How do you grip a protein face made largely of strands and covered in lysines and carboxylates? Opposite charges sit side by side, with only a few aromatic rings among them, and every polar group that an antibody buries needs some compensation for the water it loses. That is the problem at this site on a PaaI family thioesterase from Peptostreptococcaceae.

Target sequence: MEKLDIIDKVNYKKMMEHRNSLTGFAKDIGIKITAISKGYAKGEIDINESHLNPGNSVHGGCIFTLADTVGGTAAWSRGNYVVTTSSNITYLNPAIESKKLTAIAKEIKFGKKVLVYEVDIWDDSERLIAKVTNSYYNIEKKVDL

Starting antibody Fv: VH: QVQLQESGPGLVKPSETLSLTCTVSGFSIRDSDLHWVRQAPGKGLEWLGVIQAGEVTIYNTPFTSRLTISVDTSKNQFSLKLSSVTAADTAVYYCAREFIDTLLHWGQGTLVTVSS VL: EIVLTQSPDFQSVTPKEKVTITCRASQSVKRNLHWYQQKPDQSPKLLIKHASTLQSGIPSRFSGSGSGTDFTLTINSLEAEDAATYYCQQHDDYPLTFGQGTKLEIK

Backbone model:
């Protein structure tokens, strides 16, 4: 019954450890998931020189990757892997001299196939760097823990 | 405007359960990481635990068998229960709201005395 | 568990002097180290966040520095209202931990 209990209950601590152990672009740039709950995730990135654009603010693609990764993890909290189908990102303030960015994702819609999450990006000076709305598609594959 | 307020009995008998409620306003429990911290008289701050987004709890190691943090989202409240209390559990108890990895907003604190 | 050790435990200081309080972590906490002020019979108040960022509404005589394991809180030109207990706190890993506190008294 132990394996069925694990499958029937989402263990968010294990899901976070699993997400943070995966190789790939998000890990390579230093994104870490710091919290997962049902329909919710938080993640962060410590900023270094490689994250900057030529104008010395955090690259918009780095901000997008943080938002997409954390939003997708919030979708995982519902039990299945997902793929991004659309994204709208609004960059509200330049991340100049930001030392850390924090993404907070919350569920807007939990549909059978389509999941929608809003992600806010903050820096360590409490500036709201970006607001993001991402749509994800449920590929009907359980997050294997 | 963010506010937090602790409430509950100020006196608890040994071996019984300490029960406190934190009533919040100006934010949603479902969007927040909410903490309990205590301070024994004349002593330092001791982190007890957190409830993340109203669902996931993490407890400090000494309290894992005695501590329960729970929520009532319809009342904008989260609660602490600490079982089998002793005089060592006499403290001021604070609820706090995390913002960007800091404990930014704190309640006033409430003193709980464990005495016969 | 990450242990935070503050120094000194207690200091009696003259107004207008510079005060330095240190916090050493048992392992790297990166910049996830914060400083709180607690006056008698009051809740803790956030002073410095993320090692060196001054919280809104805190006087500029307060500053923080450091990263990794060694951190410093500095009060330039101490004022009488700065008599309080000061705590460092890390948010790099659970459980969250506080330093044991540094009590400042004004002569």
């Amino acid at each position: 019954m132990e394996k069925l209990d694990i499958i029937d209950k989402v263990n968010y601590k294990k899901m976070m450890e699993h997400r943070n152990s995966l190789t790939g672009f998000a890990k390579d740039i230093g994104i870490k998931i710091t919290a997962i709950s049902k329909g919710y995730a938080k993640g962060e990135i410590d900023i270094n020189e490689s994250h900057l654009n030529p104008g010395n603010s955090v690259h918009g693609g780095c901000i997008f990757t943080l938002a997409d990764t954390v939003g997708g993890t919030a979708a995982w909290s519902r039990g299945n892997y997902v793929v991004t189908t659309s994204s709208n990102i609004t960059y509200l303030n330049p991340a100049i001299e930001s030392k850390k960015l924090t993404a907070i994702a919350k569920e807007i819609k939990f549909g059978k196939k389509v999941l929608v999450y809003e992600v806010d990006i903050w820096d360590d000076s409490e500036r709201l760097i970006a607001k993001v709305t991402n749509s994800y598609y449920n590929i009907e594959k359980k997050v294997d823990l | 405007q963010v506010q937090l307020q602790e409430s509950g009995p100020g006196l608890v008998k040994p071996s019984e359960t300490l029960s406190l409620t934190c009533t919040v306003s100006g934010f949603s429990i479902r969007d927040s990481d909410l903490h309990w911290v205590r301070q024994a008289p004349g002593k330092g701050l001791e982190w007890l635990g957190v409830i993340q987004a109203g669902e996931v709890t993490i407890y400090n190691t000494p309290f894992t068998s005695r501590l329960t943090i729970s929520v009532d989202t319809s009342k904008n409240q989260f609660s602490l229960k600490l079982s089998s209390v002793t005089a060592a559990d006499t403290a001021v108890y604070y609820c706090a709201r995390e913002f960007i990895d800091t404990l930014l907003h704190w309640g006033q604190g409430t003193l709980v005395t464990v005495s016969s | 568990e990450i242990v935070l050790t503050q120094s000194p435990d207690f200091q009696s200081v003259t107004p207008k002097e510079k005060v330095t309080i240190t916090c050493r972590a048992s392992q790297s906490v990166k910049r996830n180290l914060h400083w709180y002020q607690q006056k008698p019979d009051q809740s803790p108040k956030l002073l410095i966040k993320h090692a060196s960022t001054l919280q809104s509404g805190i006087p500029s005589r307060f500053s923080g520095s450091g990263s990794g394991t060694d951190f410093t809180l500095t009060i330039n030109s101490l004022e009488a209202e700065d008599a309080a207990t000061y705590y460092c706190q890390q948010h790099d890993d659970y459980p969250l931990t506080f330093g044991q506190g540094t009590k400042l008294e004004i002569k």

All the structures and changes in binding here are computed, not measured. Antibody residues carry HC or LC for the heavy or light chain, numbered sequentially along each, and residues without a prefix belong to the target. Each mutant is built on and compared with the template, the best design so far.

HC D33G with HC V56I is predicted to be harmless but no help, so the starting Fv remains the template. Glycine gives up the CDR-H1 salt bridge to K42, and the isoleucine in CDR-H2 touches only Y12, where valine touched Y12 and S37. The pose shifts, and HC Q52 loses its backbone hydrogen bond to S37. New packing of HC E55 against S37 and LC H50 against K100 may offset the losses.

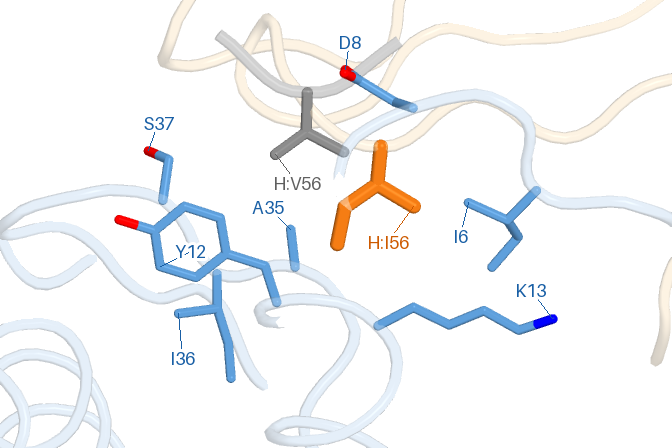
HC V56I near Y12, I36 and S37, with the old side chain gray, the new one orange and target residues blue. Each close-up shows one of several predicted models, with close polar atoms joined by dashes; the description keeps to bonds found in a majority of the models.

LC T53D with LC Q55F ranks far lower. The original CDR-L2 residues only graze D124 and E126, respectively, and the mutant cannot be placed reliably on the target. A carboxylate and a nonpolar ring both seem poor partners for this acidic loop, but their effects can't be separated.

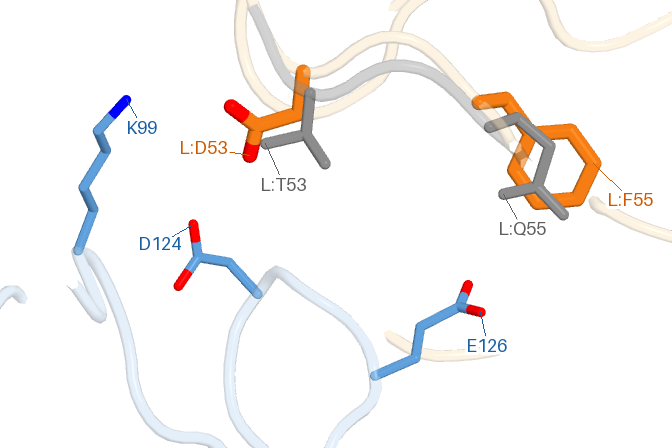
LC T53D and LC Q55F beside K99, D124 and E126.

HC F99Y with HC I100N is predicted to impair binding severely. In the template's CDR-H3, HC F99 lies against W122 and E126, and HC I100 against T102 and W122. The mutant has no trustworthy pose, but both mutations add polarity, which plausibly spoils the hydrophobic cover over the tryptophan.

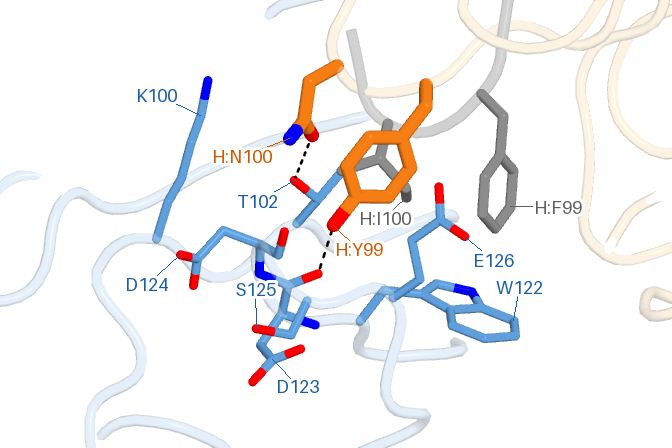
HC F99Y and HC I100N with T102, W122 and E126.

With HC D31E and HC E98Y, the modelled interaction gets weaker. HC D31 originally pairs with K106 and HC E98 with K42. One acid is lengthened and the other becomes a bulky ring, and with the resulting pose uncertain, either could be responsible.

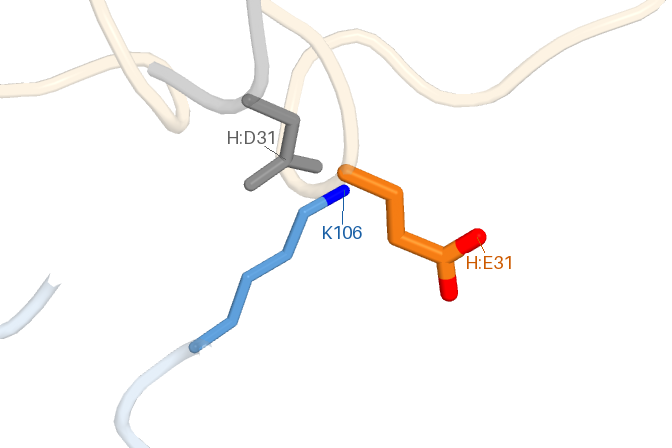
HC D31E next to K106.

HC R30L leaves predicted binding about the same and is not kept. Arginine and leucine both just brush Y40, and HC V56 loses its packing against S37 at no evident cost. This edge of CDR-H1 appears not to need its charge.

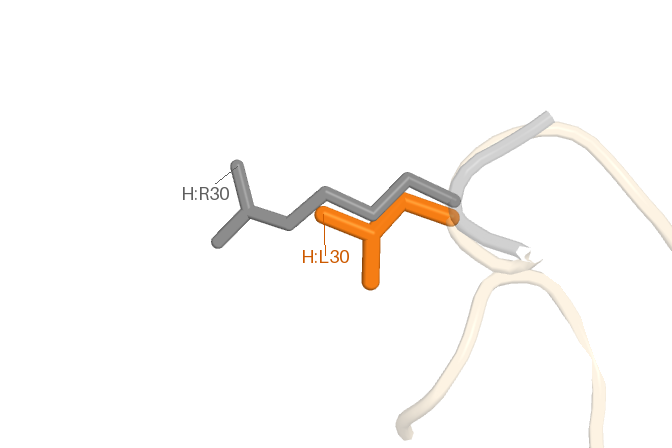
HC R30L, with no target residue close enough to draw.

LC H91F ranks level with the template, which stays as it is. Neither ring makes a lasting target contact from this CDR-L3 position, so the swap probably has little to act on.

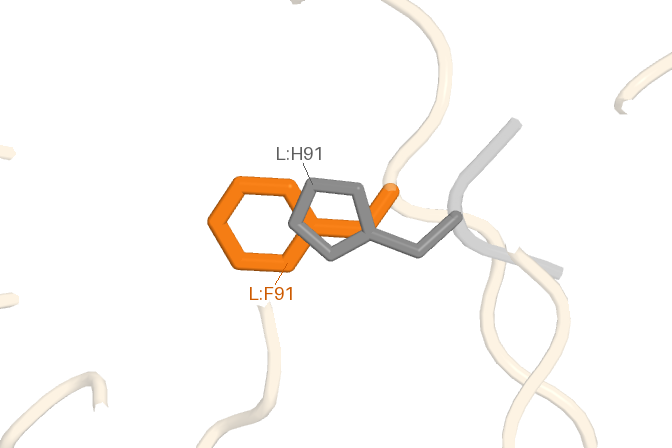
LC H91F, with no target residue in drawing range.

The mutant carrying HC Q52H and LC H50T is predicted to bind much more weakly. In the template, HC Q52 makes a backbone hydrogen bond to S37 and LC H50 rests against D124. Histidine may not reproduce glutamine's fit, and threonine has less reach than histidine, but no dependable pose is available to check either idea.

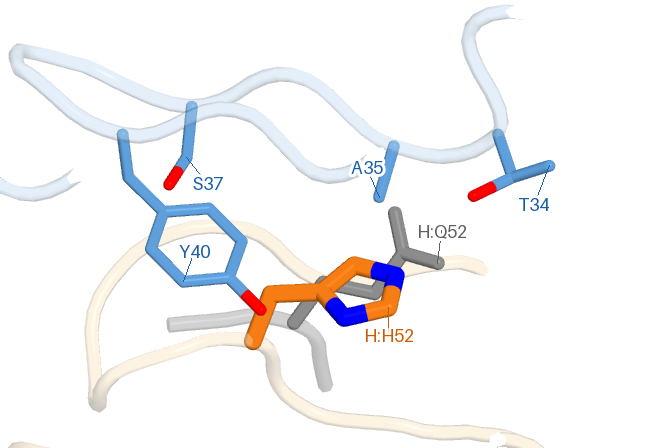
HC Q52H among T34, A35, S37 and Y40.

HC D101L is predicted to be very harmful. The CDR-H3 aspartate forms a salt bridge with K100 while sitting near the like charge of E44. Leucine can neither pair nor repel, and the complex no longer models convincingly. The likely lesson is that a partner for the lysine is worth more than relief from the neighboring acid.

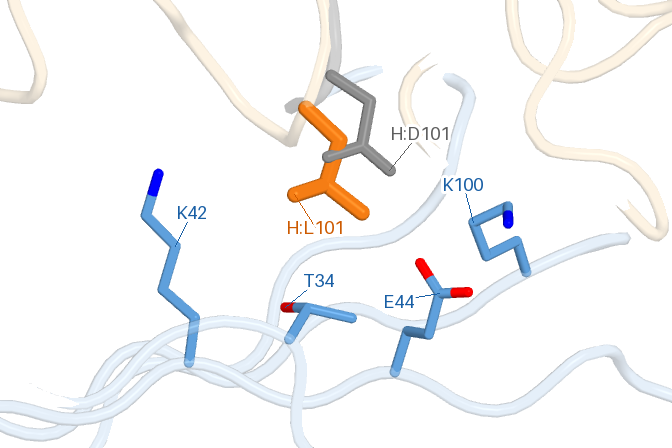
HC D101L with K42, E44 and K100.

LC K30Y makes the modelled interaction far weaker. The CDR-L1 lysine sits close to K32, so removing its charge looks attractive on paper, yet the tyrosine mutant finds no well-defined pose. The contacts don't explain this, though the ring may be too bulky here.

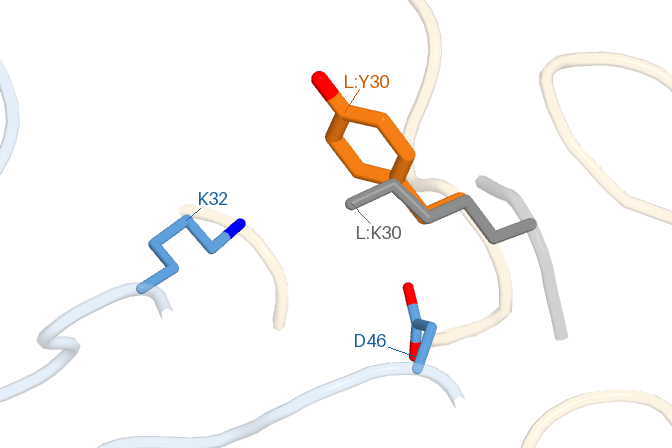
LC K30Y near K32 and D46.

HC E98R with HC T102S is predicted to improve binding, and this mutant becomes the template. At HC 98, a salt bridge to K42 turns into a close approach of two positive charges, while HC 102 has no stable target contact before or after. Those contacts cannot explain the gain. Elsewhere, HC I100 acquires a backbone hydrogen bond to K42 and LC H50 settles against K99 and K100, although HC Q52 loses its bond to S37. The pair may help by reseating CDR-H3, and neither mutation can take the credit alone.

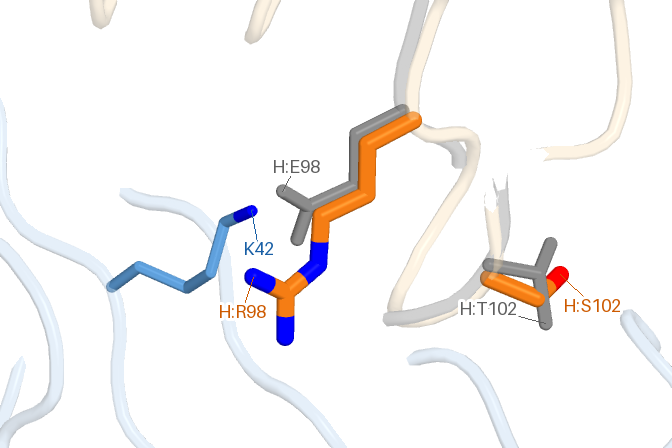
HC E98R and HC T102S, shown with K42.

HC V56A ranks far higher and is carried forward. Alanine keeps valine's packing against Y12 and S37 and adds a backbone hydrogen bond to S37. Around it, HC Q52 regains its bond to S37, HC E55 hydrogen bonds to Y12, and HC D33 to Y40. The price is the salt bridge from HC D31 to K106, plus the bonds from HC E55 and LC K49 to the backbones of K38 and D124. Trimming the branched side chain probably lets CDR-H2 fit more closely against the target strand.

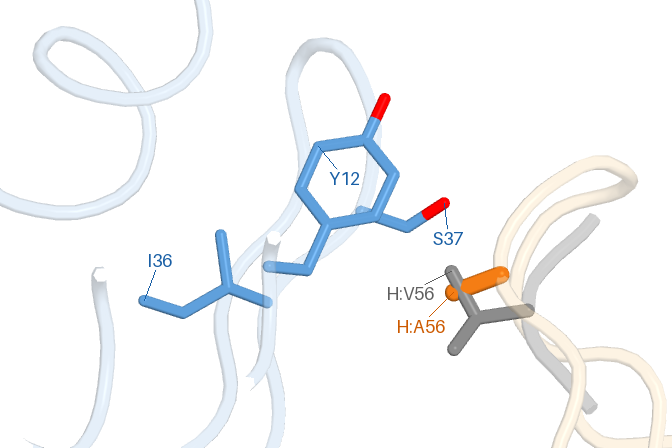
HC V56A beside Y12, I36 and S37.

HC D33M with LC R31Y is predicted to weaken binding sharply. HC D33 now engages both Y40 and K42, and methionine cannot replace that carboxylate chemistry. LC R31 lies against K99 despite their like charges. The mutant's pose is unresolved, and since glycine at HC 33 was tolerated in an earlier pairing, the lost acid need not be the whole cause.

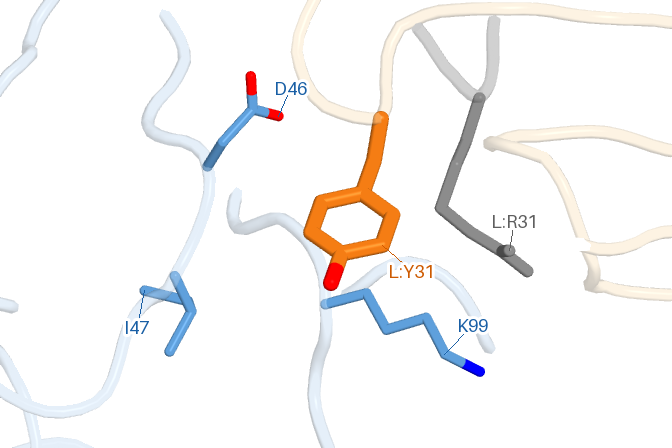
LC R31Y near D46, I47 and K99.

HC D31Q with HC A56Q ranks lower. HC Q31 keeps the packing against K106 and adds Y40. HC Q56 reaches the backbone of I36 with a hydrogen bond but gives up alanine's contacts with Y12 and S37. The hydrogen bonds gained with alanine at HC D33, HC Q52 and HC E55 also disappear, and new S37 contacts from HC R30 and HC E55 apparently don't compensate. This fits a preference for a small residue at HC 56.

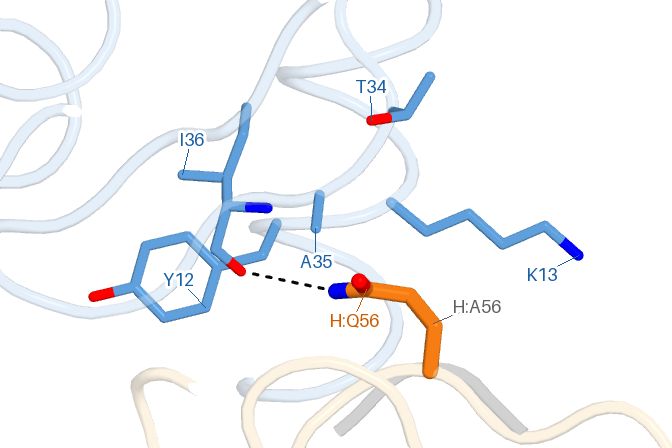
HC A56Q near Y12, A35 and I36, with the old binder laid onto the new pose.

Combining HC D31G and HC E55D is predicted to be harmful. Glycine trades packing against K106 for a backbone hydrogen bond to it. The shorter acid at HC 55 keeps the bond to Y12 but exchanges packing against K38 for a bond to that residue's backbone. Contact with the lysines' long side chains may be worth more than the replacement bonds.

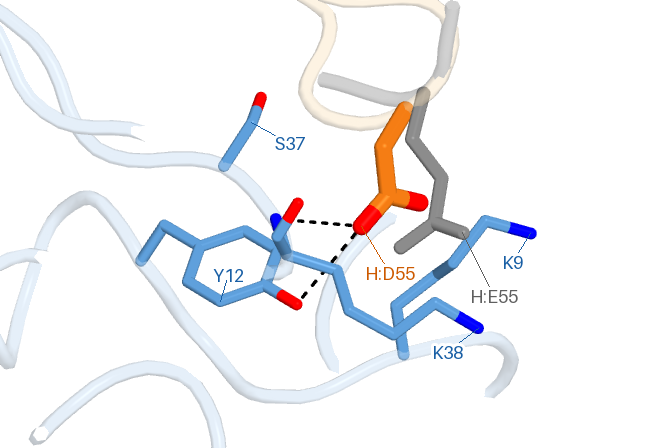
HC E55D with Y12, S37 and K38.

With HC A56V and LC K30R, the antibody is predicted to bind more weakly. LC K30 pairs with D46 in this template, and arginine bridges to both E44 and D46 while pressing against the like-charged K32. Valine still touches Y12 and S37 but lacks the backbone bond, and the hydrogen bonds from HC D33 to Y40 and HC E55 to Y12 go too. Gains elsewhere, including the restored salt bridge from HC D31 to K106, fall short. Valine is the likelier culprit, given the isolated HC V56A result.

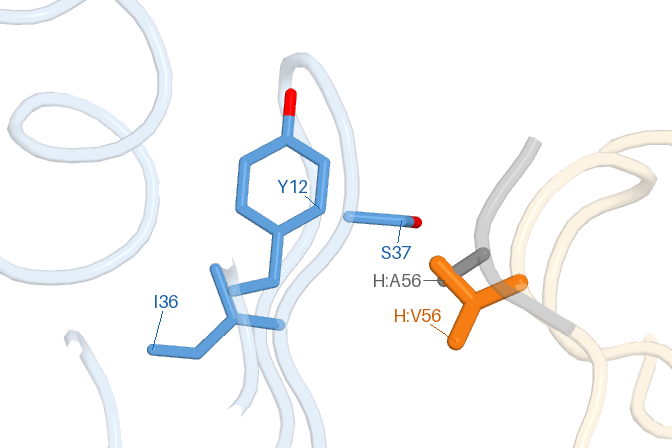
HC A56V beside Y12, I36 and S37.

HC D33E with LC K30S strengthens the modelled interaction, and both join the template. Glutamate holds Y40 and K42 as aspartate did, with an extra methylene of reach. Serine gives up the salt bridge to D46 and hardly contacts it, while LC H50 gains a hydrogen bond to D46 and packing against K99. LC K49 recovers its bond to the D124 backbone. Lost are a salt bridge from HC D101 to K42 and the packing of LC R31 against K99 and LC K49 against E126. The smaller serine may let the light chain settle differently, but the glutamate could matter as much.

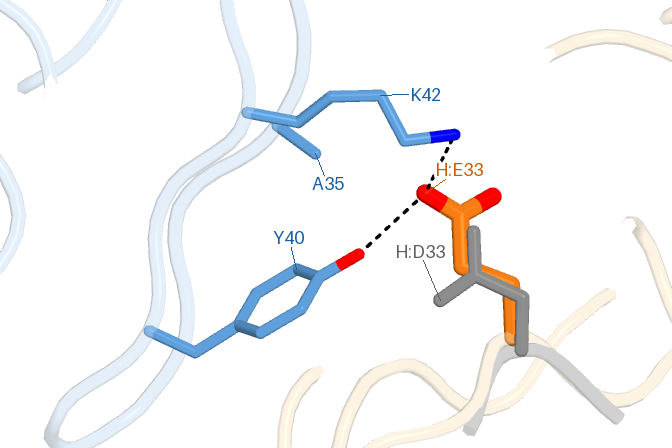
HC D33E with A35, Y40 and K42.

LC H50Y is predicted to impair binding greatly. Tyrosine retains histidine's hydrogen bond to D46 and its packing against K99 and K100, and even adds contact with D124 and a bond to the K99 backbone. The contacts don't account for the drop, a reminder that touching more of the target need not mean a better fit.

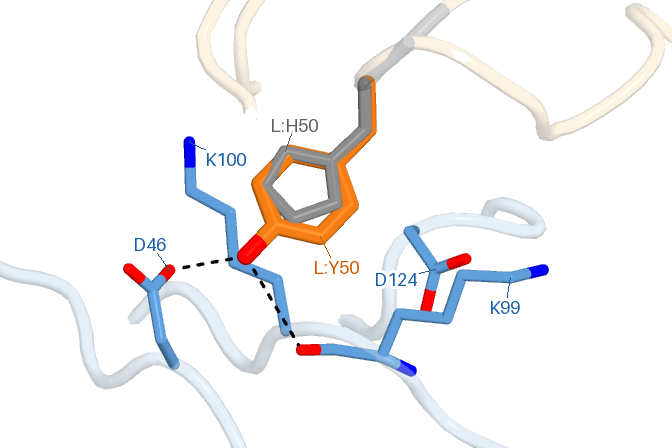
LC H50Y among D46, K99, K100 and D124.

The best design overall carries HC D33E, HC V56A, HC E98R, HC T102S and LC K30S. It is predicted to bind much more tightly than the starting Fv, and its interface is modelled with confidence.

Final sequence: VH: QVQLQESGPGLVKPSETLSLTCTVSGFSIRDSELHWVRQAPGKGLEWLGVIQAGEATIYNTPFTSRLTISVDTSKNQFSLKLSSVTAADTAVYYCARRFIDSLLHWGQGTLVTVSS VL: EIVLTQSPDFQSVTPKEKVTITCRASQSVSRNLHWYQQKPDQSPKLLIKHASTLQSGIPSRFSGSGSGTDFTLTINSLEAEDAATYYCQQHDDYPLTFGQGTKLEIK

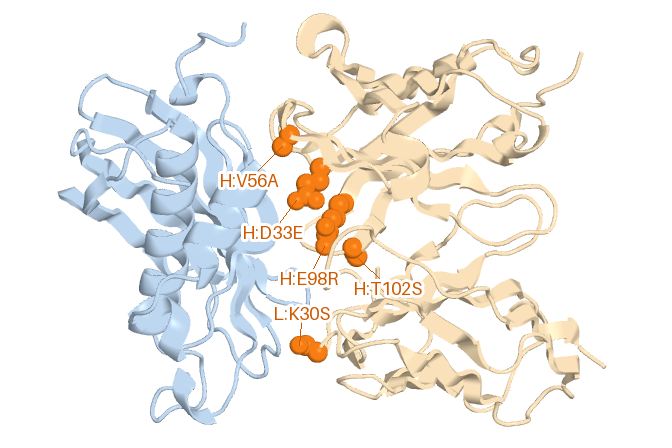
The final complex, with the target pale blue, the binder pale orange and side chains that differ from the start as orange spheres.

For this target, the predictions favor a small side chain at HC 56, where alanine fits against Y12 and S37, supported by hydrogen bonds from HC Q52 and HC E55. That is the one gain traced to a single mutation. They also favor hydrophobic HC F99 and HC I100 over W122, an acid at HC 101 for K100, and histidine at LC 50 against D46, K99 and K100. Polar LC K49, LC T53 and LC Q55 meet the acidic loop at D124 and E126. Glutamate at HC 33, facing Y40 and K42, is favored together with serine at LC 30, and arginine at HC 98 together with serine at HC 102.

The predictions argue against larger residues at HC 56, tyrosine at LC 30 or LC 50, and leucine in place of the HC 101 acid. On the evidence of paired mutations, they also disfavor added polarity over W122 and acidic or nonpolar replacements facing the D124 loop. Judge a charge by its whole neighborhood, because the best modelled interface tolerates like charges beside both K42 and E44.